Two Chains Around One Glutamate: Designing an Antibody Fv Against an Octopus C2 Domain

The residue to watch at this site is a glutamate, on a helix, that both antibody chains reach at once. It belongs to a C2 domain-containing protein from Octopus, and the binder is an Fv, a paired VH and VL. Every structure here is a model and every verdict on binding is a prediction drawn from the modelled interface; nothing was measured.

Target: MKLGFIVTKGQLEISVITAHGLSRPDKSVPQETYVKTYLMQGNKTMQKKKTSVNKEGVNPSYREKIKYSACNALGRHLKINVWEKQKTFDKKVCLGEIVVKLENLDLSRHTVGWYQLFSPGATDMSSDEAFSHW
Starting design: VH: EVQLLESGPELVRLGASVKVSCKASGYTFTSSFMYWVKQSHGKSLEWIGYIIPRISLASYNQKFKGKATLTVDKSSSTAFMHLNSLTSEDSAVYYCARRSFSSQLLTIFQYWGQGTSVTVSS VL: DIVMTQAAPSVPVTPGESVSISCRSSKSFKRSRGKTFLYWFLQRPGQSPQLLIYRVSKRDSGVPDRFSGSGSGTAFTLRISKVEAEDVGVYYCMQSFDDQRTFGGGTKLDVK

The predicted pose of the binder on its target:
Amino acid sequence: MKLGFIVTKGQLEISVITAHGLSRPDKSVPQETYVKTYLMQGNKTMQKKKTSVNKEGVNPSYREKIKYSACNALGRHLKINVWEKQKTFDKKVCLGEIVVKLENLDLSRHTVGWYQLFSPGATDMSSDEAFSHW
Amino acid sequence: EVQLLESGPELVRLGASVKVSCKASGYTFTSSFMYWVKQSHGKSLEWIGYIIPRISLASYNQKFKGKATLTVDKSSSTAFMHLNSLTSEDSAVYYCARRSFSSQLLTIFQYWGQGTSVTVSS
Amino acid sequence: DIVMTQAAPSVPVTPGESVSISCRSSKSFKRSRGKTFLYWFLQRPGQSPQLLIYRVSKRDSGVPDRFSGSGSGTAFTLRISKVEAEDVGVYYCMQSFDDQRTFGGGTKLDVK
């Protein structure tokens, strides 16, 4: 998944750019997806935000920015999930998860990179692995 | 060559305040985070918090909220730690440490100041 | 909070011998794909801490290969082979895994 991070004007800006090769756990093709970010303190969700629903399936181009107050974000980490929107009351399907420790990012410069999606709960802190794919 | 030069030893009274400085050189001051660490005599190290110089925002260990205040002066490439309402338990050596990113994008603590001894007397 | 415990406060050693320093965490860091942010520092007498090992087993630049780190889960070890007189000091482990950083209590290496 391609993401960008920067702090400007007191805001943490998360650029949710695109994802590649999305699949359900059963390897079937998803249709409608969105990205949800969770600002975490330990195991507690402090805030959560999401992109619009994208209908492009396997290789969505989101091109959305999610913003948090920099004061609220410091000392915390992000959980970033790709969800498939379900029709009606079906359960949500998580297509992948990224965990980013914000202090491991150079937030003084716009940092864009590809981040590996993992199974939900497979990683606790993945910021190091995220940068190793450069 | 990266260097972190801390201010000299401080002898201060109970209930007073102290301000420790950490002057950075040999790198772009706003490109790294600055950490502060406490070492009490005969005790281990405790992290106090860090500051992001570019945006002048700090994050604190909960134990030090209300005790320590971290600031920077970008024009002098200097970080500051202010300790208030000093008690004998605040007597320690205080280090600044640069948290930088390695070529493997790992945060590492390679560069430390020489330490500032703070002694609180009654 | 994650507590890091170094059970031995001091270890005597003779130059040329090998020694191991243990560190235990109150929380398991075992993961299938994550990295373990465990560090080892040496503080020589009258000096500031010096990084030796990061990510459990990676030596920092300029650290001799007689220093090696290992471990997983809750148990971690710094091994020093062929100890030299300059290795005297206090060795600290530190975790930077969660939203906190905590140090072990330190182990003094007493080189004779």

Residues are counted straight along each chain, not by an antibody scheme. The glutamate is target Glu103. In the starting design, VH Phe33, Tyr35, Tyr50 and Arg99 all contacted it, while VL Arg101 paired with its charge. Nearby, VH Ile52, Leu57 and Ser59 covered target Leu74. VL Ser96 and Asp98 held target Lys101, and VL Asp99 bonded to Gly42 and His77.

We began with VL Phe97Ile. Phe97 sat in CDR-L3, in loose contact with target Lys101, Asp124 and Met125. Predicted binding was unchanged, so the parent sequence stayed as it was. Ile97 settled against Ser126 and gained a hydrogen bond to it through its own backbone. One apolar side chain had replaced another, which may be why little changed.

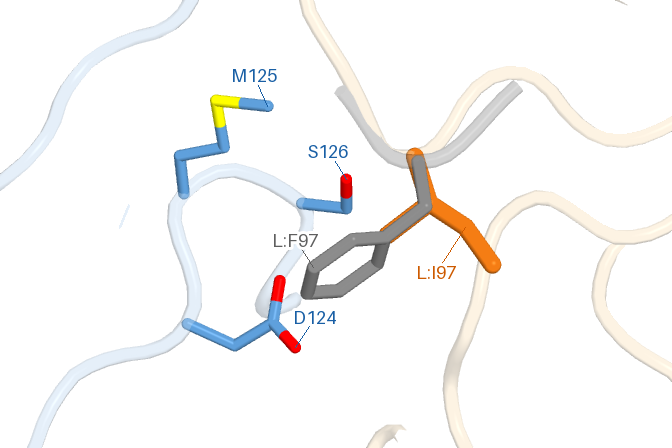
VL Phe97Ile, with the old side chain in gray, the new one in orange and target residues Asp124, Met125 and Ser126 in blue. Here and below, any dashes link polar atoms that lie close in one sampled model; only those that persist from model to model count as bonds in the text.

The next variant combined VH Phe33His + VL Arg33Tyr + VL Asp98Tyr. Phe33 had lain on Glu103, Arg33 on Phe118, and Asp98 had bonded to Lys101 through its backbone. Predicted binding improved, and all three changes were carried forward. The binder shifted in the model. His33 made only slight contact with Glu103 and Leu105, Tyr33 covered Phe118 and Ala122, and Tyr98 kept its backbone bond while adding contact with Met125. That apolar contact may have helped, but the changes came together and none can claim the gain.

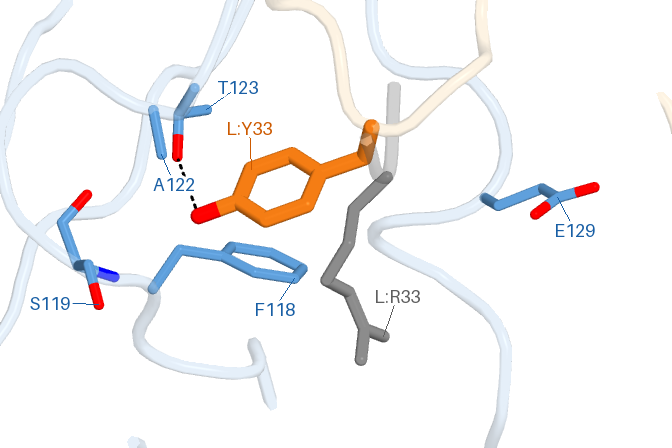
VL Arg33Tyr, shown with target residues Phe118, Ser119, Ala122, Thr123 and Glu129.

Back at VL position 97, we tried Phe97Tyr. In the new parent sequence, Phe97 rested on Asp124. Tyr97 moved over to Met125, and predicted binding was again unchanged. Phenylalanine, isoleucine and tyrosine all served, which suggests that this spot is not demanding about apolar shape.

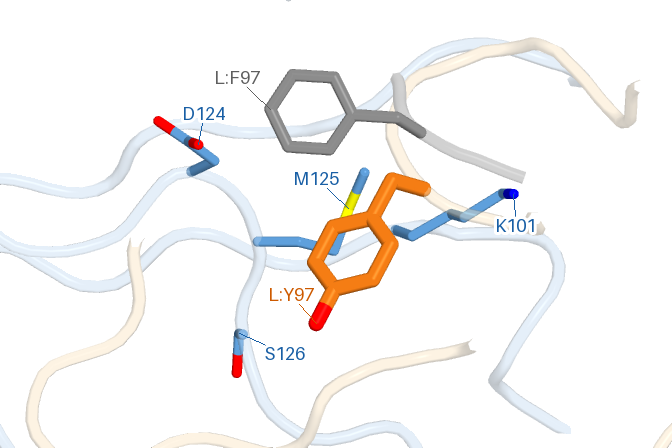
VL Phe97Tyr, shown with target residues Lys101, Asp124, Met125 and Ser126.

Then came VH Tyr50Phe + VL Arg31Tyr + VL Tyr33Phe. Tyr50 touched Leu74 and Glu103, Arg31 hovered near the loop from Gly121 to Asp124, and Tyr33 covered Phe118 and Ala122. The combination left predicted binding unchanged, and it was not adopted. Phe50 kept both of its partners, Tyr31 found no steady one, and Phe33 held Phe118 only weakly. The binder also moved, and Tyr98 lost Met125. At position 50, the aromatic ring may matter more than the hydroxyl.

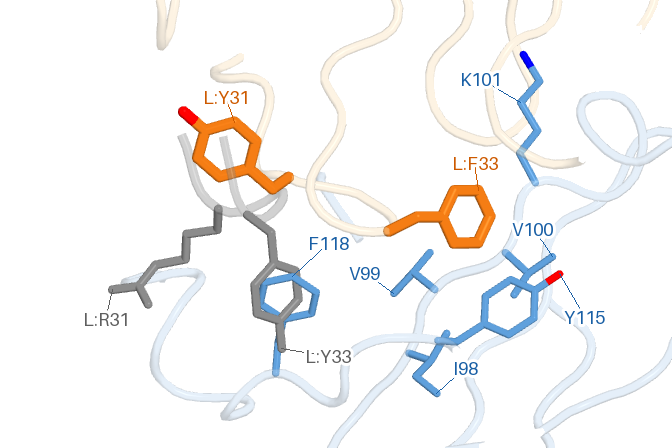
VL Tyr33Phe and Arg31Tyr, with the old binder laid onto the new pose and target residues Ile98, Val99, Val100, Lys101, Tyr115 and Phe118.

Next were VH Leu106Gly + VL Tyr98Glu + VL Asp99Glu. Leu106 had slight contact with Asn104 and Asp128, Tyr98 had Lys101 and Met125, and the Asp99 side chain bonded to the Gly42 backbone and to His77. This time predicted binding was reduced. Gly106 touched nothing steadily, Glu98 lost Met125, and Glu99 kept His77 but gave up Gly42. A charged glutamate is a poor match for methionine, though the combination hides which change did the harm.

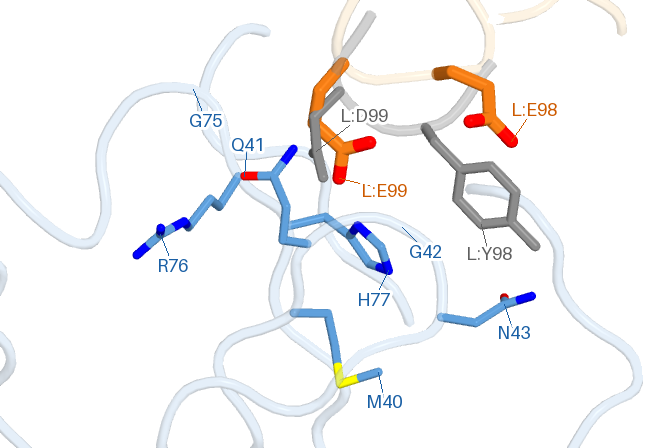
VL Asp99Glu and Tyr98Glu, shown with target residues Met40, Gln41, Gly42, Asn43, Gly75, Arg76 and His77.

Another combination was VL Arg31Gln + Ser96Trp + Tyr98Lys. Arg31 was loosely placed by the 121–124 loop, Ser96 bonded to Lys101 through its backbone, and Tyr98 did the same while covering Met125. Predicted binding fell below that of the parent sequence. The binder shifted: Gln31 stayed near Asp124 alone, Trp96 spread over Lys101, Glu103 and Asn104 without the backbone bond, and Lys98 left for Gly42 and Asn43. Tryptophan's bulk may have cost that bond, but the three effects cannot be separated.

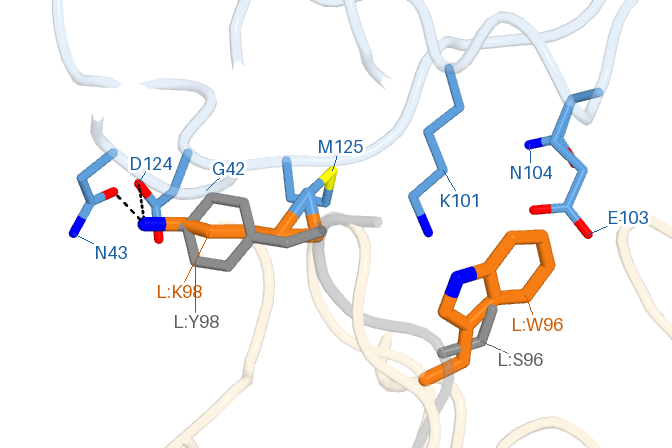
VL Tyr98Lys and Ser96Trp, shown with target residues Gly42, Asn43, Lys101, Glu103, Asn104, Asp124 and Met125.

VL Tyr33Arg put back the starting arginine where tyrosine covered Phe118 and Ala122. We saw no change in predicted binding, and the parent sequence kept its tyrosine. Arg33 held Ala122 but not Phe118, in a shifted pose. This edge of the site seems tolerant, so Tyr33 was probably not essential to the earlier gain.

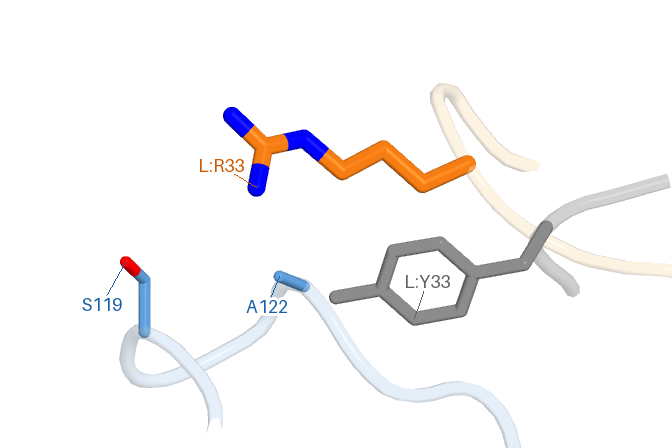
VL Tyr33Arg, with the old binder laid onto the new pose and target residues Ser119 and Ala122.

In VH, His33Tyr replaced a CDR-H1 histidine that had only slight contact with Glu103 and Leu105. Predicted binding improved, and Tyr33 joined the parent sequence. Its side chain now hydrogen-bonded to the backbone of Leu105 and Leu107. Tyrosine offers both a ring and a hydroxyl, which probably suits this exposed backbone better than histidine did.

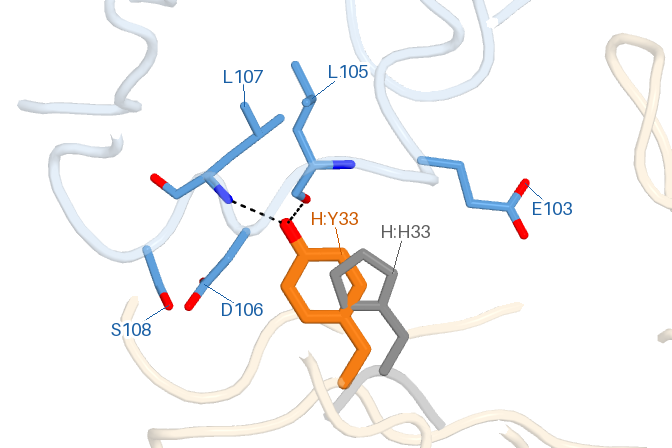
VH His33Tyr, shown with target residues Glu103, Leu105, Asp106, Leu107 and Ser108.

VH Ser59Lys changed a small CDR-H2 residue that rested on Leu74. Predicted binding was greatly reduced. Yet Lys59 still covered Leu74, reached Gly75 and hydrogen-bonded to the Leu74 backbone; the visible loss was Leu57's contact with Ala70. A long, charged chain may fit poorly on this apolar patch, but the contacts do not explain so large a drop.

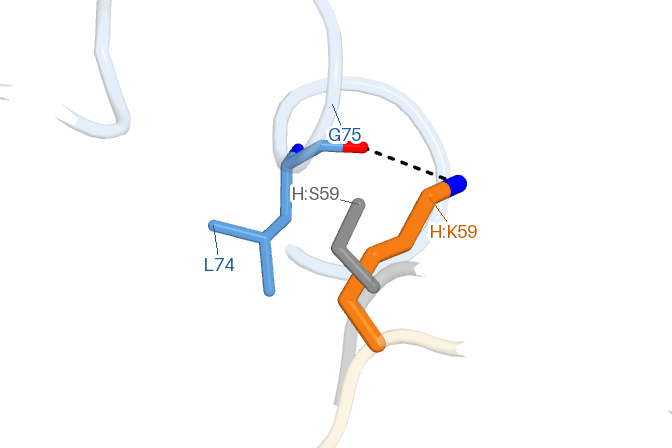
VH Ser59Lys, shown with target residues Leu74 and Gly75.

VL Asp99Tyr tested the aspartate whose side chain bonded to the Gly42 backbone and His77. The variant came out with reduced predicted binding. Tyr99 lay against Gln41 and Gly42, both hydrogen bonds were gone, and the pose had shifted. Swapping a compact, charged group for a large ring probably cost those polar contacts.

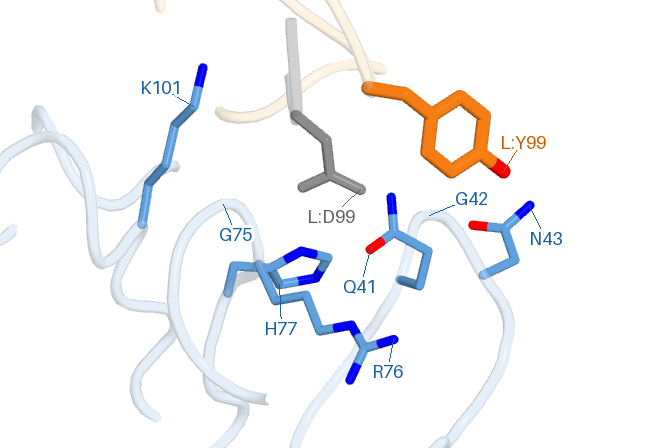
VL Asp99Tyr, shown with target residues Gln41, Gly42, Asn43, Gly75, Arg76, His77 and Lys101.

VH Tyr35Asp + VL Arg31Lys + VL Phe37Leu followed. Tyr35 covered Glu103 and hydrogen-bonded to it, Arg31 was loosely near Ala122 and Asp124, and Phe37 lay on Asp128. Predicted binding was reduced here too. Asp35 had no steady partner, Lys31 reached Phe118 and Met125, and Leu37 was only close to Asn104. The pose moved, and VH Arg99 lost its bond to Asn104. An aspartate facing a glutamate should be repelled, a plausible but unproven cause in a combination.

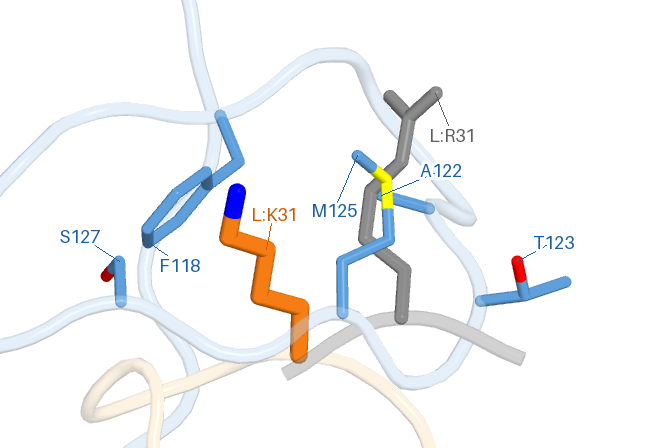
VL Arg31Lys, with the old binder laid onto the new pose and target residues Phe118, Ala122, Thr123, Met125 and Ser127.

With VL Tyr98Leu, we replaced the tyrosine that covered Met125 and held Lys101 through its backbone. Predicted binding held level, and the parent sequence was kept. Leu98 preserved both contacts and added His77. An apolar side chain appears to be enough here, with or without a ring.

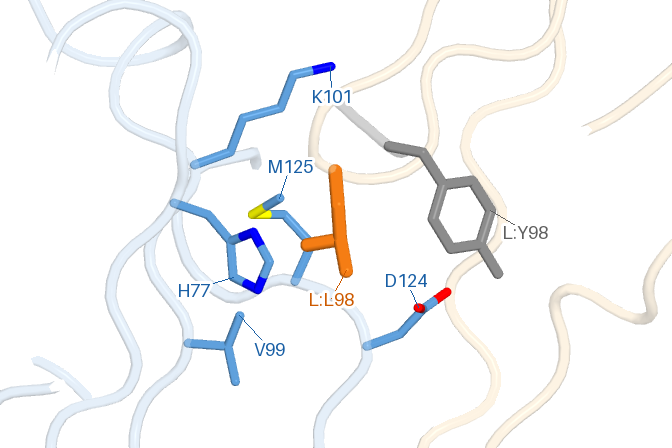
VL Tyr98Leu, shown with target residues His77, Val99, Lys101, Asp124 and Met125.

VL Tyr33Ser + Phe37Leu + Arg101Lys came next. Tyr33 touched Phe118, Phe37 lay on Asp128, and Arg101 formed a salt bridge with Glu103. Predicted binding improved, and all three changes entered the parent sequence. Ser33 touched Phe118 and Ser127, while Leu37 was merely near Asn104. The binder's Lys101 kept the salt bridge, despite sitting close to the target's own Lys101. Retaining the positive charge probably preserved that pairing, but the contacts do not show where the gain arose.

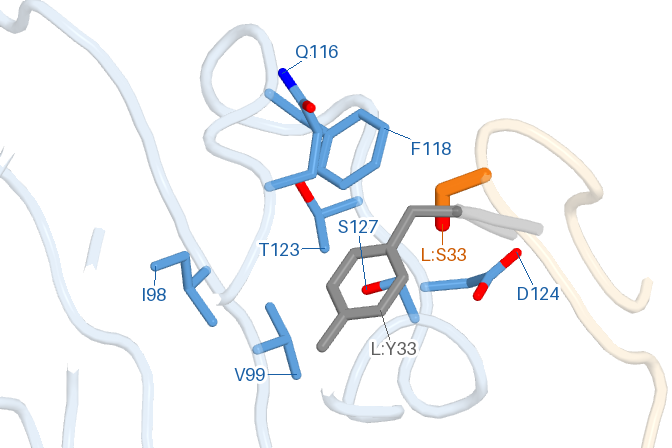
VL Tyr33Ser, shown with target residues Ile98, Val99, Gln116, Phe118, Thr123, Asp124 and Ser127.

VH Tyr35Arg returned to the tyrosine that covered Glu103 and hydrogen-bonded to it. Predicted binding was greatly reduced. Arg35 did form a salt bridge with Glu103, but VH Arg99 lost its own, and the pose shifted. The new charge probably competed for a partner already taken, so little was gained for the lost ring.

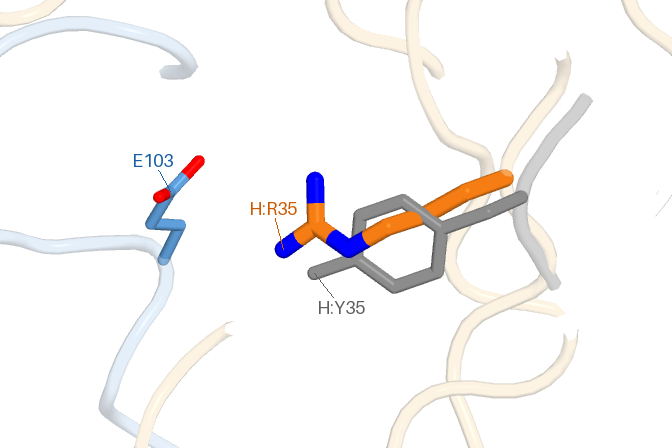
VH Tyr35Arg, shown with target residue Glu103.

The overall best was therefore the parent sequence left standing. It differs from the starting design by VH Phe33Tyr and VL Arg33Ser + Phe37Leu + Asp98Tyr + Arg101Lys. Its predicted binding is greatly improved over the start, and its modelled interface is a confident one.

Final design: VH: EVQLLESGPELVRLGASVKVSCKASGYTFTSSYMYWVKQSHGKSLEWIGYIIPRISLASYNQKFKGKATLTVDKSSSTAFMHLNSLTSEDSAVYYCARRSFSSQLLTIFQYWGQGTSVTVSS VL: DIVMTQAAPSVPVTPGESVSISCRSSKSFKRSSGKTLLYWFLQRPGQSPQLLIYRVSKRDSGVPDRFSGSGSGTAFTLRISKVEAEDVGVYYCMQSFYDQKTFGGGTKLDVK

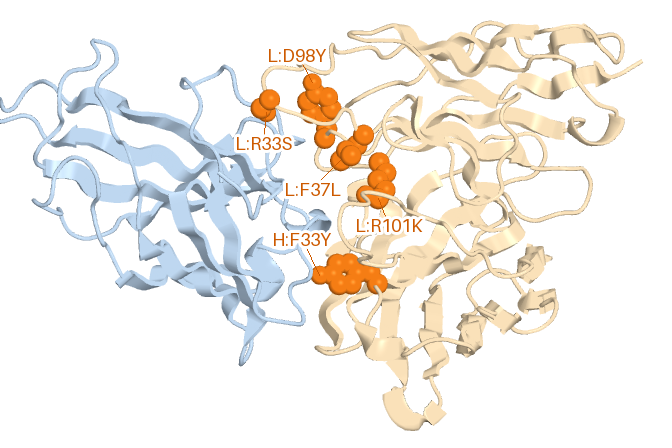
The whole final complex, with the target in pale blue, the binder in pale orange and the side chains that differ from the start as orange spheres.

What does this target want from a binder? Around Glu103, the predictions favor tyrosine at VH 35 and positive charge at VH 99, which was never varied, and at VL 101. Arginine at VH 35 was costly by itself; aspartate there is suspect, but was tested only in company. Tyrosine at VH 33 suits the backbone of Leu105 and Leu107. Over Leu74, they favor an aromatic ring at VH 50, the apolar Ile52 and Leu57, and a small residue at VH 59, where lysine should be avoided. VL 99 should stay aspartate for Gly42 and His77. VL 98 wants an uncharged side chain that can cover Met125, such as tyrosine or leucine; glutamate and lysine appeared only in weaker combinations. Serine at VL 96 is the safer choice for holding Lys101, though tryptophan was never tested alone. VL 33 and VL 97 look forgiving, and the separate effects of VL 31 and VL 37 remain unresolved.